Changing a nanobody against an antibiotic biosynthesis monooxygenase from Rugamonas

The surface that the nanobody covers on this antibiotic biosynthesis monooxygenase from Rugamonas is largely greasy, with a few charged residues set among the hydrophobic ones. The protein shown may be one domain of a longer chain, and its sequence is as follows: MLLIANLHSHPHTADEVAATLCALAVTSRAEPGCLSYTVHRRRDQPDVFVVCELYRDQAACDAHLASPPLRQALARFETLLSAPPAIQMCDTISMPSPL
The binder is a single-domain antibody of 125 residues, which reaches its target mainly through three variable loops, CDR1, CDR2 and CDR3. Its starting sequence is: QVQLVESGGGSVQAGGSLRLSCAASGNTFIPFLMGWFRQGPGKEREGVASIDTVPRPTYYTDSVKGRFTISQDNAKNTIYLQMNSLKPEDTAMYFCAGSVYFSPRGPVGFRANYWGRGTQVTVSS

On the target, helices supply D62, L65, A66, L70, R71, L74, A75, F77 and E78; strands add A86, I87 and Q88; and loops add L81, A83, P84 and P85. Binder residues are numbered sequentially along the chain, not by an antibody scheme. Every structure and every change in binding described here is computed, the latter from a structure prediction model's own confidence in each variant's interface; nothing has been measured. For the starting design the model finds no placement on the target that can be trusted, so its contacts cannot be described.

The first round introduces V100A/Y101F/R105K, all in CDR3. The outcome is a predicted gain in binding to the target, and the triple mutant becomes the working design. A trustworthy interface now appears: the binder's A100 rests against the target's P84, and F101 lies against F77, E78, P84 and P85, while K105 has no lasting contact. Losing the tyrosine hydroxyl probably suits this mostly nonpolar patch, but the three mutations are not separated.

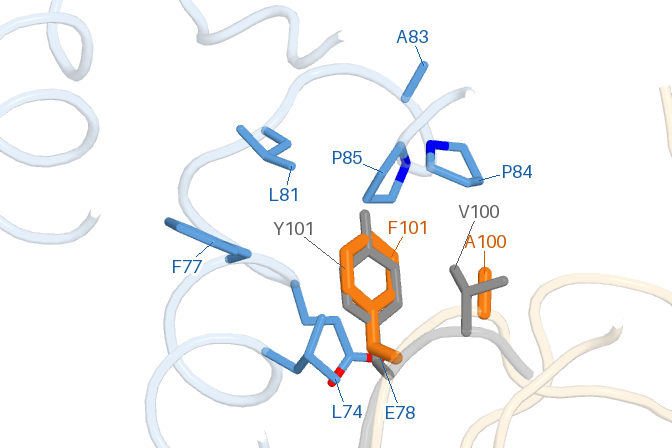
Close-up of V100A and Y101F, with the old side chains in gray, the new ones in orange and the target's L74, F77, E78, L81, A83, P84 and P85 in blue. Here and below, any dashes link polar atoms that lie close in one sampled model; the text goes by what most predictions agree on, which may be fewer bonds.

The second round combines D52N in CDR2 with F101W and Y114F in CDR3. As for D52N/F101W/Y114F, the binder ends up binding worse by prediction, and the working design stands. There, D52 forms a salt bridge with the target's R71, F101 covers its hydrophobic patch, and Y114 touches P84. The variant has no reliable placement. Asparagine carries no charge to pair with R71, which may contribute, though the bulkier tryptophan or the lost hydroxyl could matter as much.

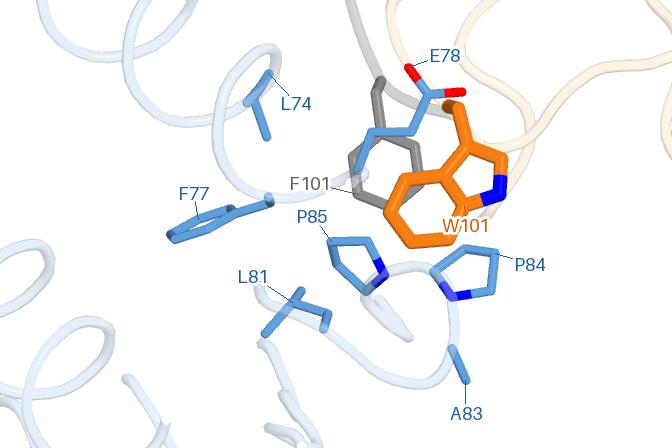
Close-up of F101W, with the target's L74, F77, E78, L81, A83, P84 and P85.

The third round tests F101L alone. This mutation is predicted to weaken affinity for the target, and it is not kept. F101 in the working design meets F77, E78, P84 and P85 of the target; with leucine, the model no longer settles on a dependable interface. Leucine is hydrophobic too, so greasiness alone seems not to be enough here. The likely shortfall is the broad, flat aromatic ring.

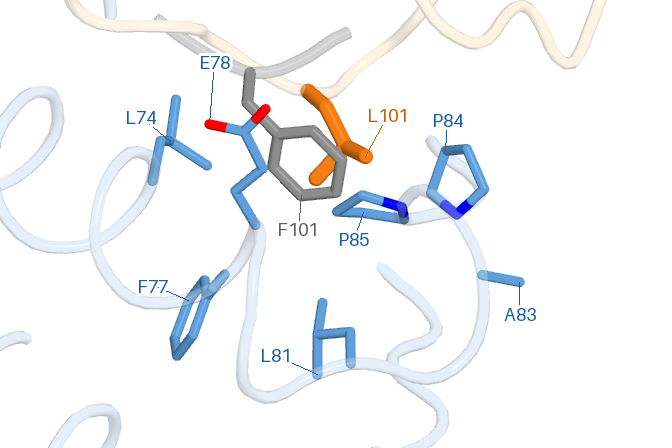
Close-up of F101L, with the target's L74, F77, E78, L81, A83, P84 and P85.

The fourth round brings together F29L in CDR1 and F102I/Y114F in CDR3. The verdict on F29L/F102I/Y114F is a predicted loss, and the working design is unchanged. Before the mutations, the binder's F29 lies against the target's L65, I87 and M89, F102 against R71, and Y114 against P84. Afterwards no contact can be assigned with confidence. Two aromatic rings give way to smaller aliphatic groups, a plausible reason for the loss, but the round cannot say which change is responsible.

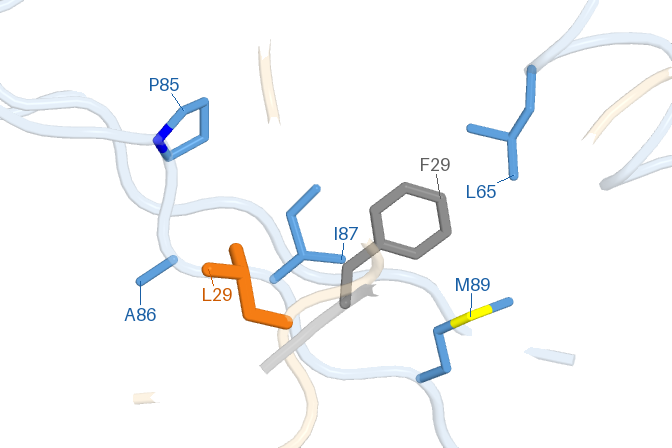
Close-up of F29L, with the target's L65, P85, A86, I87 and M89.

The fifth round pairs F29I in CDR1 with F101I in CDR3. Under F29I/F101I, predicted affinity for the target goes down by a large margin, so neither mutation is carried forward. The two phenylalanines cover separate patches in the working design: F29 sits on L65, I87 and M89, and F101 on F77, E78, P84 and P85. The variant gives no dependable view of either. Isoleucine keeps the hydrophobicity but lacks the ring, which may leave both patches less well covered.

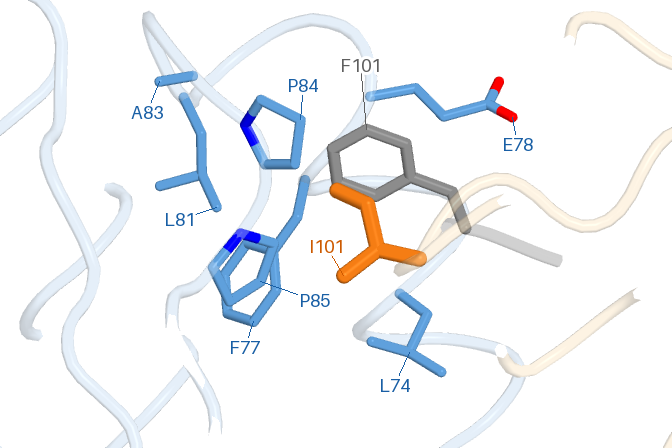
Close-up of F101I, with the target's L74, F77, E78, L81, A83, P84 and P85.

The sixth round joins D52M in CDR2 to A100W in CDR3. The outcome of D52M/A100W is a predicted loss of binding to the target, and the working design remains in place. Its D52 pairs with the positive charge of the target's R71, and its small A100 sits against P84. Methionine cannot form that salt bridge, and tryptophan needs far more room than alanine. Either could explain the result, and the lack of a trustworthy placement leaves the question open.

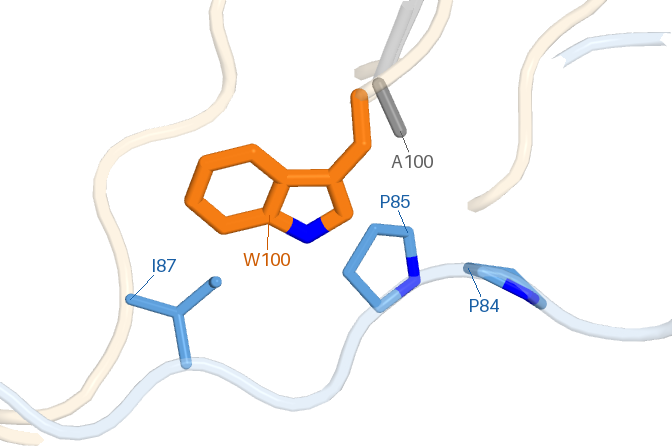
Close-up of A100W, with the target's P84, P85 and I87.

The seventh round makes T28N in CDR1 and V54I in CDR2. As for T28N/V54I, the binder ends up binding far better by prediction, and both mutations enter the working design. T28 has only a marginal contact with the target's I87, whereas N28 forms a backbone-to-backbone hydrogen bond with it. I54 keeps V54's contacts with D62 and L65 but gives up a backbone hydrogen bond to R71. Nearby, I30 replaces F29 against L65, I87 and M89. The new hydrogen bond and the rearranged CDR1 may both help, but the credit cannot be divided.

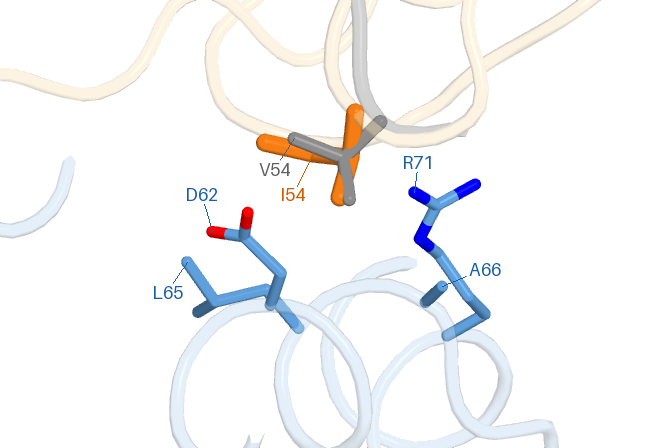
Close-up of V54I, with the target's D62, L65, A66 and R71.

The eighth round changes one CDR1 residue, I30S. This mutation is predicted to weaken affinity for the target severely, and it is set aside. I30 covers the target's L65, I87 and M89; S30 has no lasting contact with any of them, and the hydrogen bond between N28 and I87 disappears as well. A short, polar serine is a poor substitute for isoleucine on a hydrophobic patch, which is the probable reason.

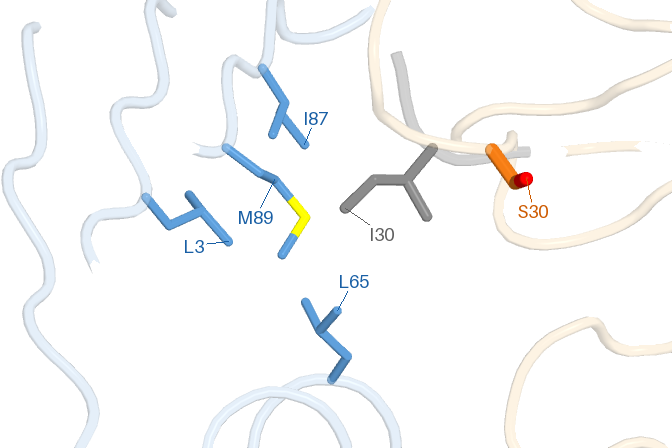
Close-up of I30S, with the target's L3, L65, I87 and M89.

The ninth round combines N28Y/F32Q in CDR1 with A100W in CDR3. The verdict on N28Y/F32Q/A100W is a large predicted loss, and the working design is retained. In it, N28 bonds to I87 through the backbone, F32 lies across the target's L65, L70, R71 and L74, and A100 meets P84. None of this can be traced with confidence in the variant. Polar glutamine in place of F32 seems ill suited to a mainly greasy surface, though the other two mutations may share the blame.

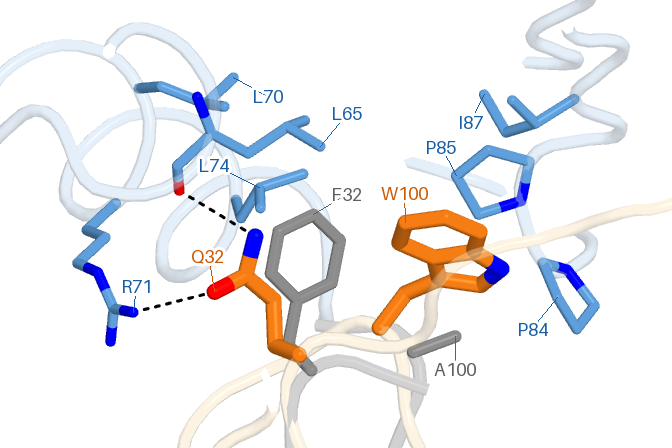
Close-up of F32Q and A100W, with the target's L65, L70, R71, L74, P84, P85 and I87.

The tenth round tries F102Y in CDR3 by itself. Under F102Y, predicted affinity for the target drops sharply, and phenylalanine is kept. Y102 still touches the target's R71, as F102 does, but F32 loses its contact with R71 and A100 its contact with P84. The added hydroxyl is the only chemical difference, so its size or polarity presumably disturbs the surroundings; the contacts do not show how.

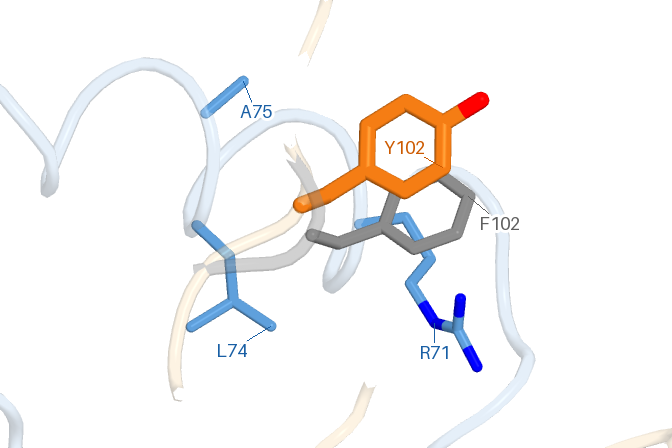
Close-up of F102Y, with the target's R71, L74 and A75.

The eleventh round makes P31L in CDR1. The outcome of P31L is a predicted gain in binding to the target, and the mutation joins the working design. Neither P31 nor L31 has a lasting contact with the target, so the effect appears indirect. Elsewhere, P55 gains contact with A66, and F101 and F102 both reach L74, while F32 lets go of L70. Proline restricts the backbone, and its removal may let CDR1 settle differently.

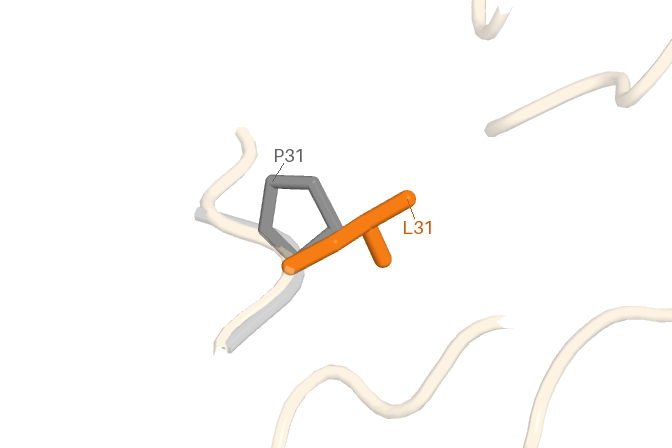
Close-up of P31L, where no target residue is close enough to be drawn.

The twelfth round alters three CDR3 positions with F101V/F102D/R111Y. As for this triple mutant, the binder ends up binding far worse by prediction, and the working design stays as it is. V101 keeps F77 and E78 but loses L74, P84 and P85. D102 still meets R71 and L74 and adds a salt bridge with R71, while Y111 keeps R111's contact with E78. A100 leaves P84, although N113 and Y114 now touch it and I54 gains a backbone hydrogen bond to R71. The smaller side chain at 101 may cost more than the new charge pair returns, but the mutations are not separated.

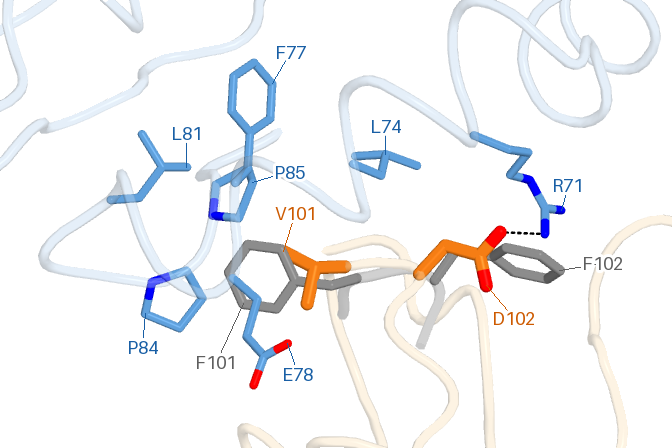
Close-up of F101V and F102D, with the target's R71, L74, F77, E78, L81, P84 and P85.

The thirteenth round returns to CDR1 with N28I. This mutation is predicted to weaken affinity for the target greatly, and N28 is retained. I28 loses the backbone hydrogen bond with I87 and has no lasting contact of its own. I30 also loses L65, and F101 and F102 lose L74; a backbone hydrogen bond from I54 to R71 is the one gain. Since the lost bond belongs to the backbone, the side chain probably acts by influencing the shape of the loop.

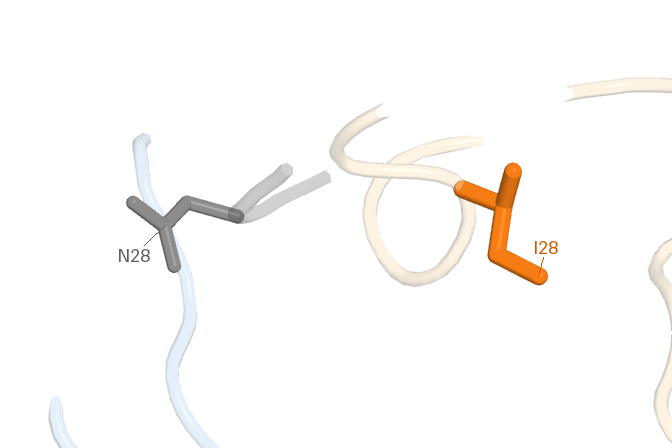
Close-up of N28I, with the old binder laid onto the new pose and no target residue close enough to be drawn.

The fourteenth round pairs P55A in CDR2 with R111Y in CDR3. The verdict on P55A/R111Y is neutral: predicted binding is about the same, and the working design is left unaltered. P55's contact with the target's A66 thins to a marginal one shared with R71, and R111's contact with E78 becomes equally slight. I54 now reaches A66, which may compensate. Together the two substitutions appear tolerable, although opposing effects could be hidden in the pair.

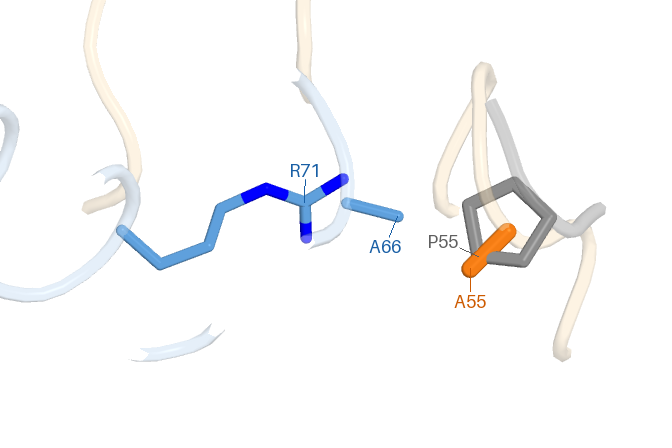
Close-up of P55A, with the target's A66 and R71.

The fifteenth round makes F102L in CDR3. Under F102L, predicted affinity for the target falls heavily, and the mutation is rejected. F102 touches both R71 and L74, whereas L102 keeps only R71. F101 also loses L74, I54 loses D62, and P55 loses A66. New contacts from I54 to A66 and from N113 to P84, and a backbone hydrogen bond from I54 to R71, do not offset this. Leucine has no aromatic ring, which probably leaves it a weaker partner for this spot.

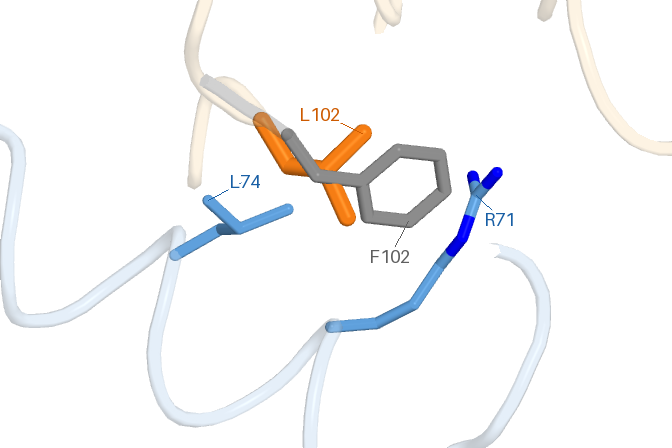
Close-up of F102L, with the target's R71 and L74.

The sixteenth round combines N28F in CDR1, D52N in CDR2 and F101L in CDR3. The outcome of N28F/D52N/F101L is a large predicted loss of binding to the target, and none of the three is adopted. The working design has N28 bonded to I87, D52 paired with R71, and F101 spread over L74, F77, E78, P84 and P85. The variant has no trustworthy interface to compare. Loss of the negative charge at 52 is one likely contributor, but its share cannot be isolated.

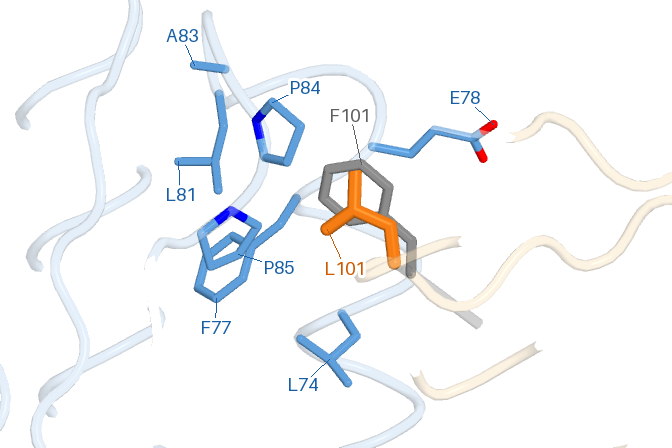
Close-up of F101L, with the target's L74, F77, E78, L81, A83, P84 and P85.

The best design overall is therefore the one reached with P31L. It differs from the start by T28N, P31L, V54I, V100A, Y101F and R105K, and its predicted binding is far better. Its sequence is: QVQLVESGGGSVQAGGSLRLSCAASGNNFILFLMGWFRQGPGKEREGVASIDTIPRPTYYTDSVKGRFTISQDNAKNTIYLQMNSLKPEDTAMYFCAGSAFFSPKGPVGFRANYWGRGTQVTVSS

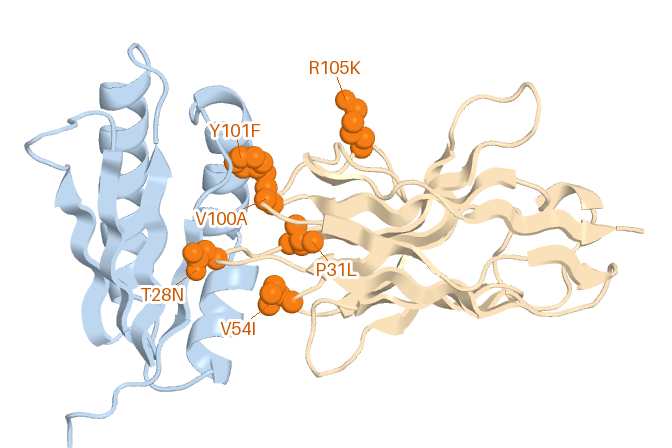
The whole final complex, with the target in pale blue, the binder in pale orange and the side chains that differ from the start as orange spheres.

Taken together, the predictions favor a binder that places aromatic rings at the center of this surface. Position 101 favors phenylalanine, which spans L74, F77, E78, P84 and P85 of the target; leucine fails there alone, and isoleucine, valine and tryptophan appear only in losing combinations. Position 102 also favors phenylalanine, against R71 and L74, since tyrosine and leucine each cost a great deal on their own. F32 covers L65, R71 and L74, and a polar replacement is best avoided, though glutamine is tried only alongside other changes.

At the edge formed by L65 and I87, position 30 needs a hydrophobic side chain, and serine is clearly disfavored. Asparagine suits position 28, where the backbone bonds to I87; isoleucine alone is very costly. In CDR2, an aliphatic residue at 54 fits beside D62 and L65, and an acid at 52 answers the charge of R71. Uncharged replacements at 52 always accompany a loss, but never by themselves. A small residue at 100 seems preferable beside P84, with the same reservation about tryptophan. S103 adds a hydrogen bond to E78. Positions 55 and 111 look more forgiving, while L31 is a reminder that a residue without target contacts can still matter, perhaps through the shape of its loop.